The target is a bifunctional nuclease family protein from the Terrabacteria group.

Target sequence: MKRRTLIAGAASVAGLAAANQVLAQPGAVPTDAQAAKPDFVEATVETIYDAIYKAEGGGETTSPVLILKARDEERYLPIWIGAPESISISMGLENTRKARPMSHDLKAELVKALQGRVQVVTVRYEPQDNIFYAAIKVVSNGVETEVDSRPSDAIALALRVKAPILVASDLMKQTSLDEVKAEFRKK

Starting minibinder sequence: QEEEEEEEEEELESALYMKKLLKRVIKNKNVDPEEREHARGQARFYQKIIDRTRRRLRRRRRRR

The predicted pose of the binder on its target:
């Protein structure tokens, strides 16, 4: 019996290994993690904007920017995302399904097949890693599990299952959509 | 009035903090160039907020 098996289980994408370790120590839910959570605001996907920038080789390329808007406020957060994820988010916004499901469609169907529910997704900035970070909270059979994710993946899933999207409040800045887009336009 | 000034000071402080974090990515030559360029774009967003919030705070304080 090797102690490193627990470490490998704790590093898995699924939070089930962490939940299993908590079951061995009832009430060992990380209190400091809950106490450290920032204030969150509900947001919607306002749009995906195709920004233009110069690649290191001298050409121009486009890269999608996901623009989140706080509910009932003129506060915004732009996040750079990958092109495949931008397509998935766009389809989730339009409730469009292809004959063959995309990766996020499969993930939504797997959660449903396991009788789980995505309760909420949260987006924050992780200072230690210098990245935008997301958590997907899933409830199955009364057990809550958080799965760490890229914001683009969490949002694509949330749109499909109609889960709320929460963003750390201090990331959302008062401005206008046109002004946000202007910061990503080529001069 | 005082609540609006406090909100703007908090917005300024958080935007300055985000810009500081993004500068670490921008200046790190070991980070992929595309990622550094994305960080520059994000930093421009926060810089715009900083500049506008400073202007609003200066106008509010002059009226007082």
């Amino acid at each position: 019996m090797k102690r490193r098996t627990l470490i490998a289980g704790a590093a898995s994408v699924a939070g089930l290994a962490a939940a299993n370790q908590v079951l061995a120590q009832p009430g060992a839910v990380p209190t400091d993690a809950q106490a450290a959570k920032p204030d969150f605001v509900e947001a919607t996907v306002e749009t995906i904007y195709d920004a233009i920038y110069k690649a290191e080789g001298g050409g121009e390329t486009t890269s999608p920017v996901l623009i989140l808007k706080a509910r009932d406020e003129e506060r915004y957060l732009p996040i750079w995302i990958g092109a495949p994820e931008s397509i998935s988010i766009s389809m989730g916004l339009e409730n469009t399904r292809k004959a063959r499901p995309m990766s996020h469609d499969l993930k939504a169907e797997l959660v449903k097949a396991l009788q789980g529910r995505v309760q909420v997704v949260t987006v924050r900035y992780e200072p230690q890693d210098n990245i935008f970070y997301a958590a997907i909270k899933v409830v199955s059979n009364g057990v809550e599990t958080e799965v760490d994710s890229r914001p683009s993946d969490a949002i694509a899933l949330a749109l499909r299952v109609k889960a709320p999207i929460l963003v750390a409040s201090d990331l959302m800045k008062q401005t206008s959509l046109d002004e946000v887009k202007a910061e990503f336009r080529k001069k | 009035q005082e609540e609006e000034e406090e909100e703007e000071e908090e917005e300024l402080e958080s935007a300055l903090y985000m810009k500081k974090l993004l500068k670490r990515v921008i200046k790190n030559k070991n980070v992929d160039p595309e990622e550094r360029e994305h960080a520059r774009g994000q930093a421009r967003f926060y810089q715009k907020i900083i500049d506008r919030t400073r202007r609003r705070l200066r106008r509010r304080r002059r009226r007082r």

All structures here are computed, and every effect on binding is inferred from those models rather than measured.

## Mutant 1: position 31

What happens with V31->R, in the loop between the binder's two helices?

Result: Predicted binding is greatly improved, and this mutant becomes the working design. V31 has no steady contact with the target, whereas arginine hydrogen bonds to the backbone of target D129 and N130. Its length and its hydrogen bond donors probably let it fasten the binder's loop to this target loop. Other contacts adjust too: binder L22 now packs on target Y125, and binder E11 bonds to the backbone of target Q174.

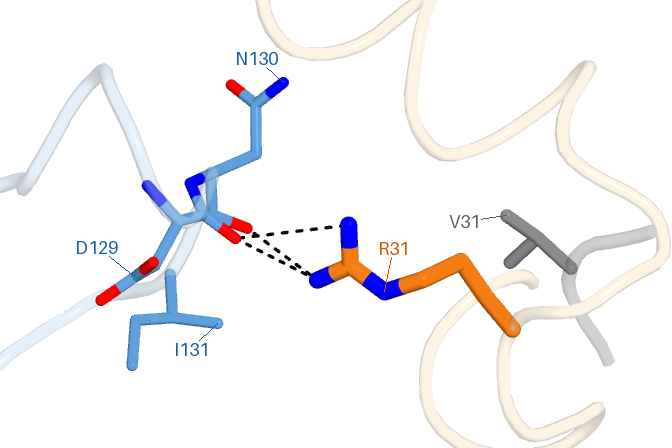
V31->R beside target D129, N130 and I131, with the old side chain gray, the new one orange and target residues blue. Only one of the repeated predictions is pictured each time, with dashes for its possible hydrogen bonds; a bond that most other predictions lack is treated as absent in the text.

## Mutant 2: position 21

How does the binder respond to L21->I, in its first helix?

Result: Predicted binding is greatly reduced, so L21 stays. Leucine packs against target Y125 and P127, but isoleucine reaches only Y125, and binder R31 loses its bond to the backbone of target N130. The two side chains are equally large and similarly hydrophobic, which suggests that shape matters here: isoleucine branches closer to the backbone.

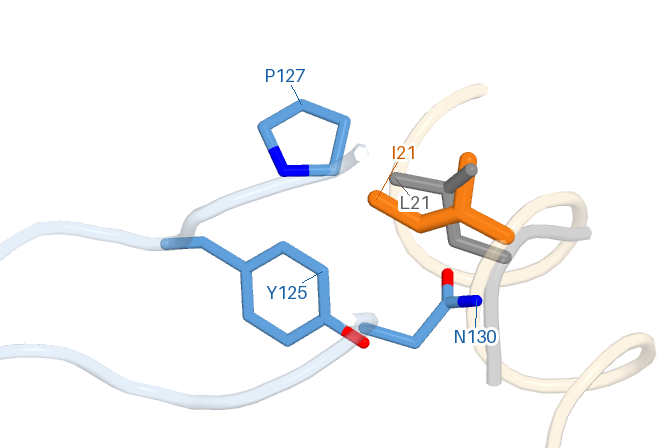
L21->I with target Y125, P127 and N130.

## Mutant 3: positions 21 and 45

What does L21->F + F45->Y do, with one mutation in each helix?

Result: The pair greatly reduces predicted binding and is dropped. In the working design, L21 rests on target Y125 and P127, and F45 on target P78 and K173. The mutant cannot be placed reliably on the target, so its contacts are unknown. A rigid ring at 21 or an added hydroxyl at 45 might fit poorly, but their effects cannot be separated.

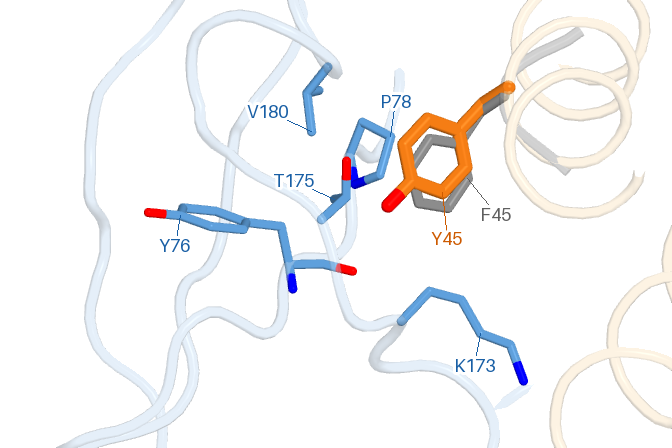
F45->Y, laid onto the earlier design's pose, near target P78, K173, T175 and V180.

## Mutant 4: positions 18 and 37

How does M18->Q in the first helix fare alongside E37->G in the second?

Result: Predicted binding is greatly reduced, and neither mutation is kept. M18 packs on target Y125 and L171, and E37 on target Y53, while the mutant has no dependable binding mode. Glutamine brings a polar amide to a hydrophobic patch, and glycine removes a side chain and tends to loosen helices. Either could contribute.

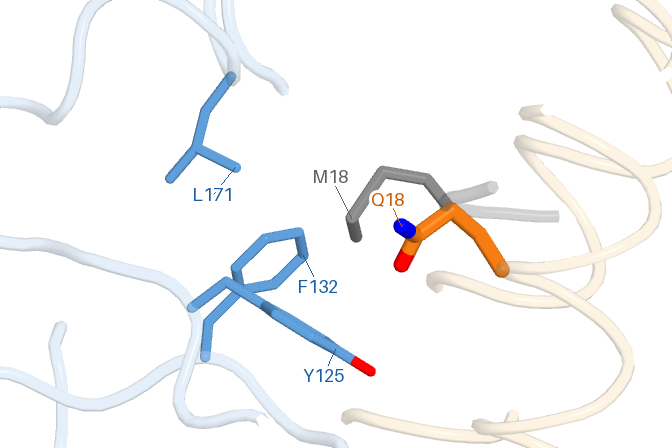
M18->Q with target Y125, F132 and L171.

## Mutant 5: position 38

What is the effect of H38->F, in the second helix?

Result: Predicted binding is reduced, and histidine remains. H38 hydrogen bonds to target S63 and packs on W80 and I81. Phenylalanine cannot make that bond and instead lies against target V65, P78, I79, W80 and F184. Despite this wider hydrophobic contact, binder L22 leaves target Y125 and binder Q42 stops packing on target W80. The larger ring may settle in at the expense of the fit elsewhere.

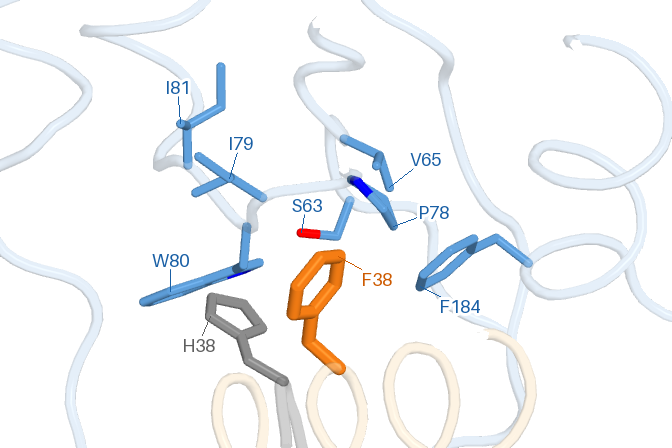
H38->F among target S63, V65, P78, I79, W80, I81 and F184.

## Mutant 6: position 45

What follows from F45->W, farther along the second helix?

Result: Predicted binding is improved, and W45 joins R31 in the working design. Phenylalanine packs on target P78 and K173. Tryptophan keeps P78 and trades K173 for T175, V180 and F184, so its double ring appears to cover this largely nonpolar surface more fully. Binder K48 also forms a salt bridge with target E183, and the backbone of binder L21 bonds to target N130.

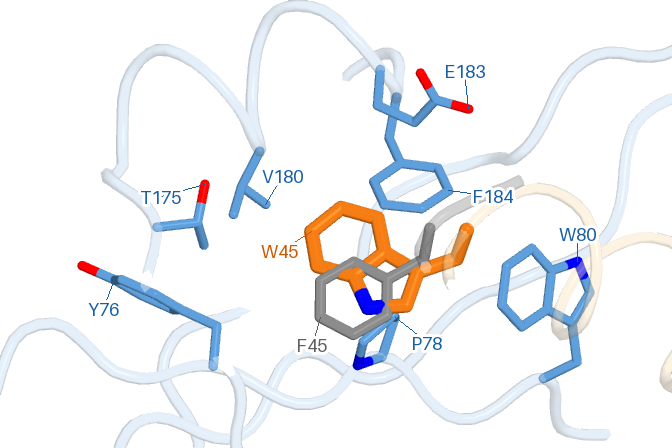
F45->W with target P78, W80, T175, V180, E183 and F184.

## Mutant 7: position 22

How does L22->Y, in the first helix, affect the design?

Result: This mutation greatly reduces predicted binding and is discarded. L22 packs against target Y125, but with tyrosine in its place the model finds no convincing arrangement of the complex. An aromatic neighbor can suit another ring in principle, yet the space here may accommodate only something as compact as leucine.

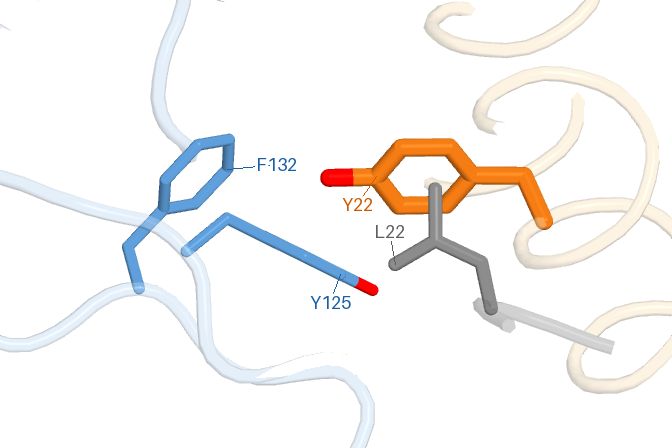
L22->Y beside target Y125 and F132.

## Mutant 8: position 11

What happens with E11->G, earlier in the first helix?

Result: Predicted binding is greatly reduced, so the working design keeps E11. The glutamate packs along target K173 and Q174 and hydrogen bonds to the Q174 backbone. The mutant's position on the target is uncertain. Glycine has no side chain to lay along this loop, and its flexibility may also weaken the binder's helix.

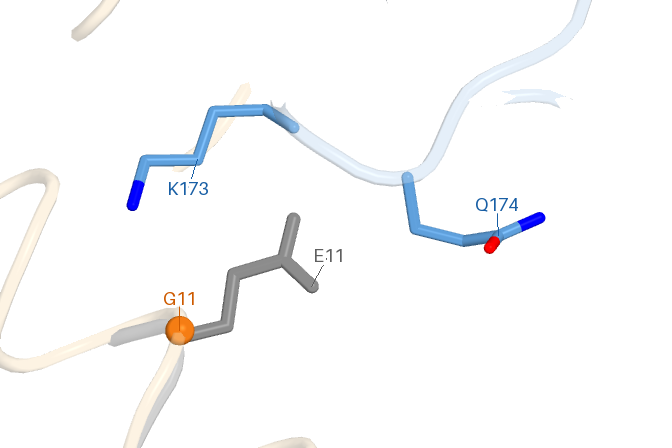
E11->G, laid onto the earlier design's pose, with target K173 and Q174.

## Mutant 9: positions 14 and 38

What comes of combining S14->D in the first helix with H38->F in the second?

Result: Together they greatly reduce predicted binding, and both are set aside. S14 hydrogen bonds to target K173 and the backbone of D170, while H38 now rests on target W80 and I81 without its earlier S63 bond. No trustworthy pose emerges for the mutant. Aspartate lacks serine's hydroxyl donor and would bring negative charge near target D170, but H38->F was already unfavorable alone, so the cost of D14 is unclear.

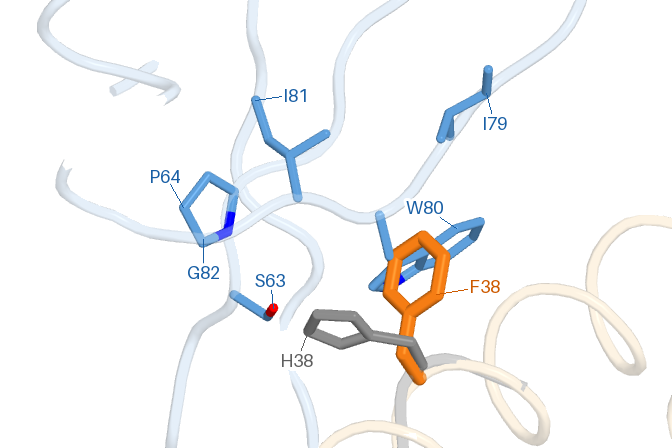
H38->F, laid onto the earlier design's pose, near target S63, I79, W80 and I81.

## Mutant 10: positions 21 and 38

How does the design fare with L21->N + H38->V?

Result: Predicted binding is greatly reduced, and the working design stands. The model cannot settle on a placement for this mutant. Polar asparagine seems a poor substitute for leucine against target Y125 and P127, and short, branched valine may not reach target W80 and I81 as histidine does. Neither mutation is tested alone.

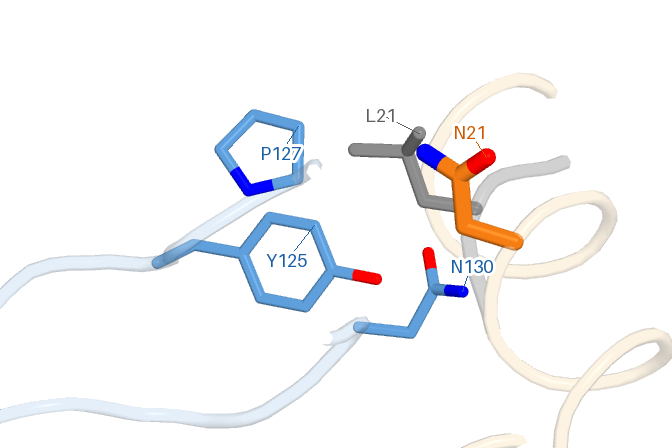
L21->N with target Y125, P127 and N130.

## Mutant 11: positions 31 and 46

What about R31->N + Y46->N, which puts asparagine in both the loop and the second helix?

Result: The combination is rejected, with predicted binding greatly reduced. R31 bonds to the backbone of target N130 and Y46 packs on target K173, whereas the mutant's contacts cannot be read with confidence. Asparagine can donate hydrogen bonds, but it has neither arginine's reach nor tyrosine's broad face, so both sites may suffer.

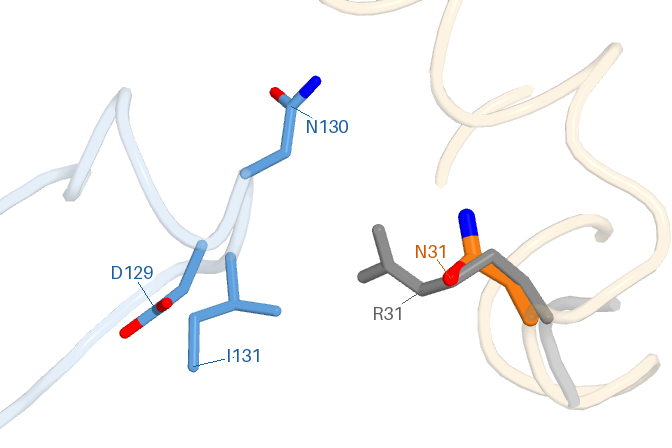
R31->N, laid onto the earlier design's pose, beside target D129, N130 and I131.

## Mutant 12: position 38

What does H38->K do in the second helix?

Result: Predicted binding is greatly reduced, and H38 is retained. Lysine still packs on target W80 and I81, but its positive charge comes close to target R150, where repulsion is plausible. Binder L21 and R31 also lose their hydrogen bonds to target N130, and binder E37 comes away from target Y53.

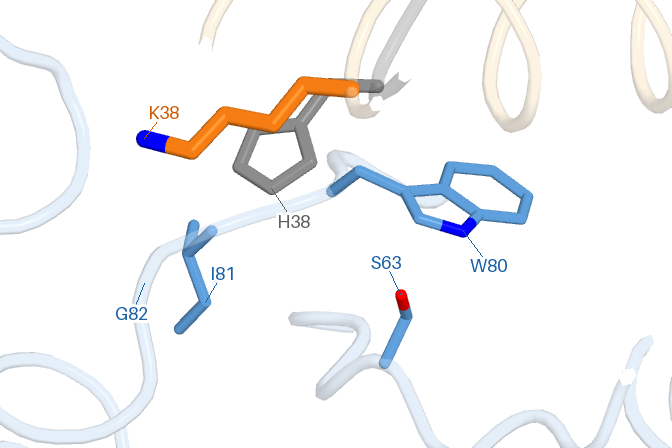
H38->K with target S63, W80, I81 and G82.

## Mutant 13: position 25

How does V25->Y, late in the first helix, change things?

Result: Tyrosine greatly reduces predicted binding and is not carried forward. V25 packs against target N130, the residue that binder L21 and R31 also engage. The mutant yields no reliable model of the complex, so crowding of this target loop by the much larger ring is only a possible explanation.

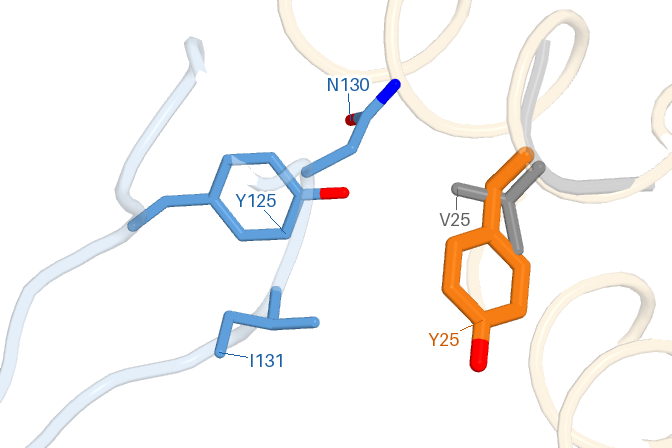
V25->Y, laid onto the earlier design's pose, near target Y125, N130 and I131.

## Mutant 14: positions 37 and 49

What is the effect of E37->H + I49->M, both in the second helix?

Result: Predicted binding is improved, and both mutations enter the working design. H37 packs on target Y53, as glutamate did, but offers it a ring in place of a negative charge. M49 keeps isoleucine's contact with target K173 and extends to T175, plausibly because it is longer and more flexible. Nearby, binder A15 now packs on target K173, and binder Y46 bonds to the backbone of target L171. The gain cannot be assigned to either mutation alone.

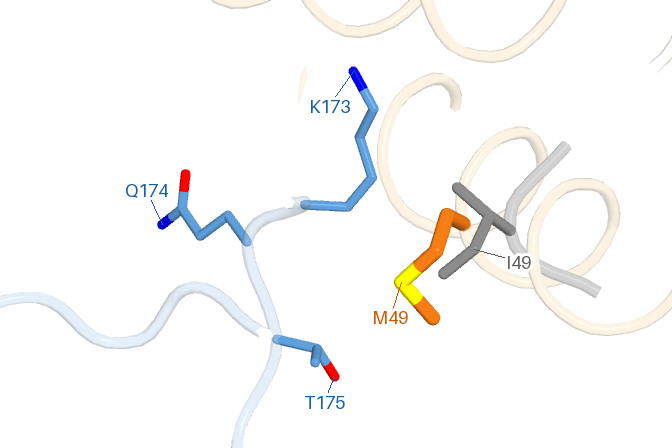
I49->M with target K173, Q174 and T175.

## Mutant 15: positions 10 and 15

How does E10->D + A15->N play out in the first helix?

Result: Predicted binding is reduced, so the pair is left out. Neither residue at position 10 touches the target steadily. N15 replaces alanine's packing on target K173 with a hydrogen bond, but binder E11 loses its bonds to target K173 and Q174, and binder W45 leaves target T175. The new bond may disturb the fit around this loop, though aspartate, a poorer helix former than glutamate, could also play a part.

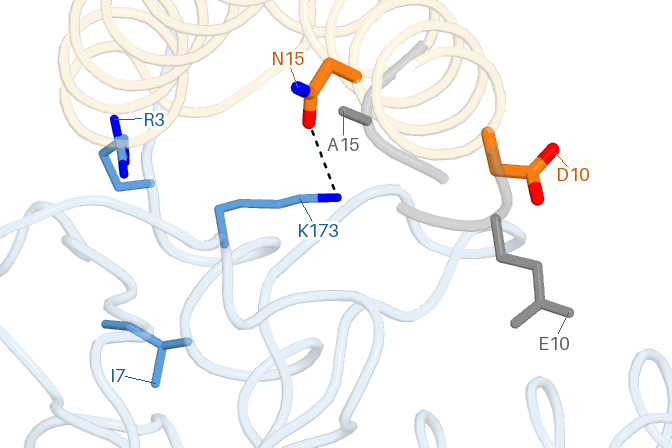
E10->D + A15->N with target R3, I7 and K173.

## Mutant 16: positions 37 and 38

What happens when neighboring residues change together in H37->M + H38->K?

Result: These mutations reduce predicted binding, and both histidines stay. H37 packs on target Y53, whereas methionine only grazes Y53 and T61. K38 holds on to target W80 but loses I81. Flexible chains may cover these surfaces less well than rings do. The contacts do not explain why the loss is milder than with H38->K alone in the earlier design.

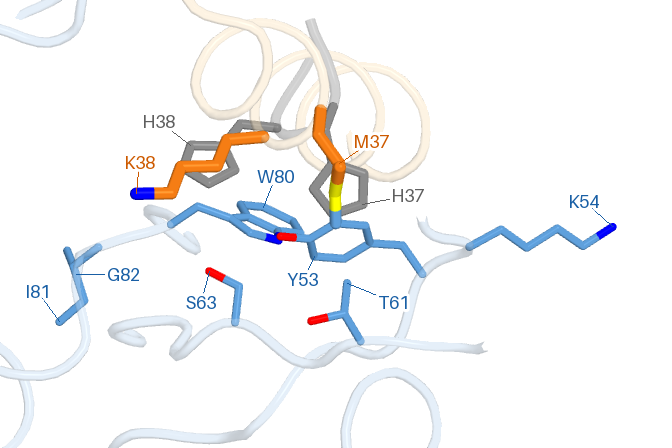
H37->M + H38->K near target Y53, T61, S63, W80 and I81.

## Mutant 17: positions 21 and 38

What does L21->G + H38->F bring?

Result: Predicted binding is reduced, leaving the working design as it is. G21 loses leucine's contact with target P127 and only brushes Y125 and N130, while F38 adds target G82 to histidine's W80 and I81. The binder shifts, bringing its Y17 onto target Y125 and pulling its E11 away from target K173 and Q174. Repositioning may partly make up for the missing leucine, which could explain why this loss is smaller than with L21->I.

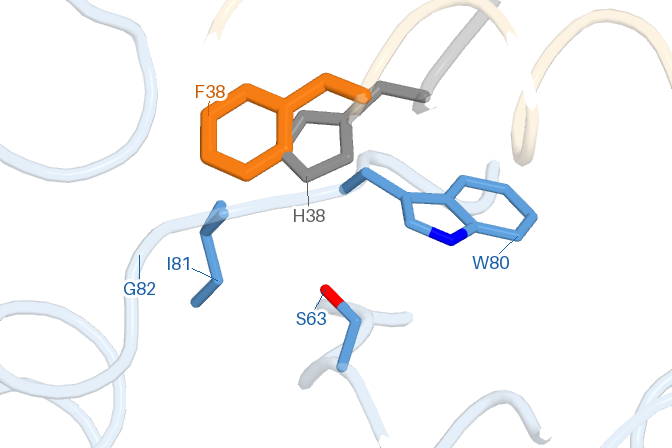
H38->F with target S63, W80, I81 and G82.

## Mutant 18: positions 22 and 38

How does L22->F + H38->F fare, with a phenylalanine added to each helix?

Result: Predicted binding is greatly reduced, and neither mutation is adopted. L22 packs on target Y125 and H38 on target W80 and I81, but the mutant has no well-defined pose. The outcome agrees with the earlier losses from L22->Y and H38->F, although it does not show how much each position contributes here.

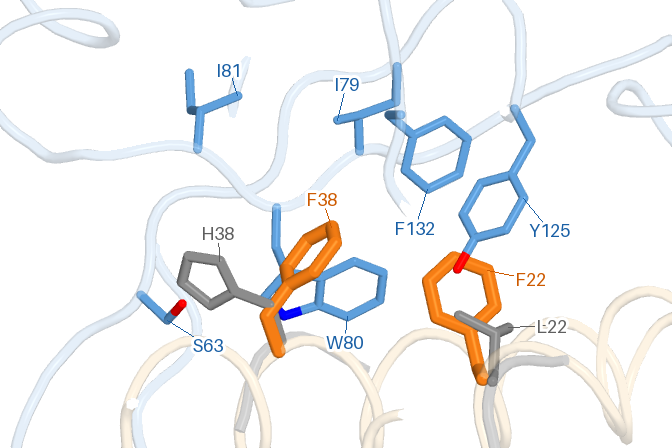
L22->F + H38->F, laid onto the earlier design's pose, near target W80, I81, Y125 and F132.

## The resulting design

The best design overall is mutant 14, which carries V31->R + E37->H + F45->W + I49->M. Its predicted binding is greatly improved over the start, and its interface is modelled with confidence.

Final sequence: QEEEEEEEEEELESALYMKKLLKRVIKNKNRDPEERHHARGQARWYQKMIDRTRRRLRRRRRRR

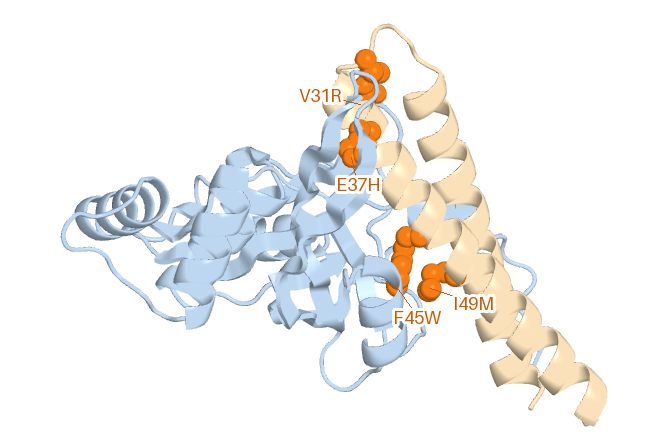
The whole final complex, with the target pale blue, the binder pale orange and side chains that differ from the start as orange spheres.

## What this target wants

The predictions favor a binder that holds two target loops and covers the nonpolar surfaces beside them. At the target's D129 and N130, they favor a long hydrogen bond donor, binder R31, with a compact V25 alongside. Binder M18, L21 and L22 supply aliphatic packing around target Y125, with leucine preferred over every replacement tried at 21 and 22.

At the target loop from K173 to T175, binder E11 and S14 provide hydrogen bonds, while A15, Y46 and M49 provide packing. Binder position 45 favors tryptophan, which spans target P78, W80, T175 and F184. Histidine is the preferred residue at binder position 38, against target W80 and I81, and another at 37 lies on target Y53, though H37 and M49 are supported only as a pair. Binder K48 and R52 form salt bridges with target E183 and E179, but those positions are never varied.

The predictions argue against aromatic rings at binder positions 22 and 25, glycine at 11, and lysine or phenylalanine at 38. They also caution against accepting a new local contact when established ones elsewhere are lost with it.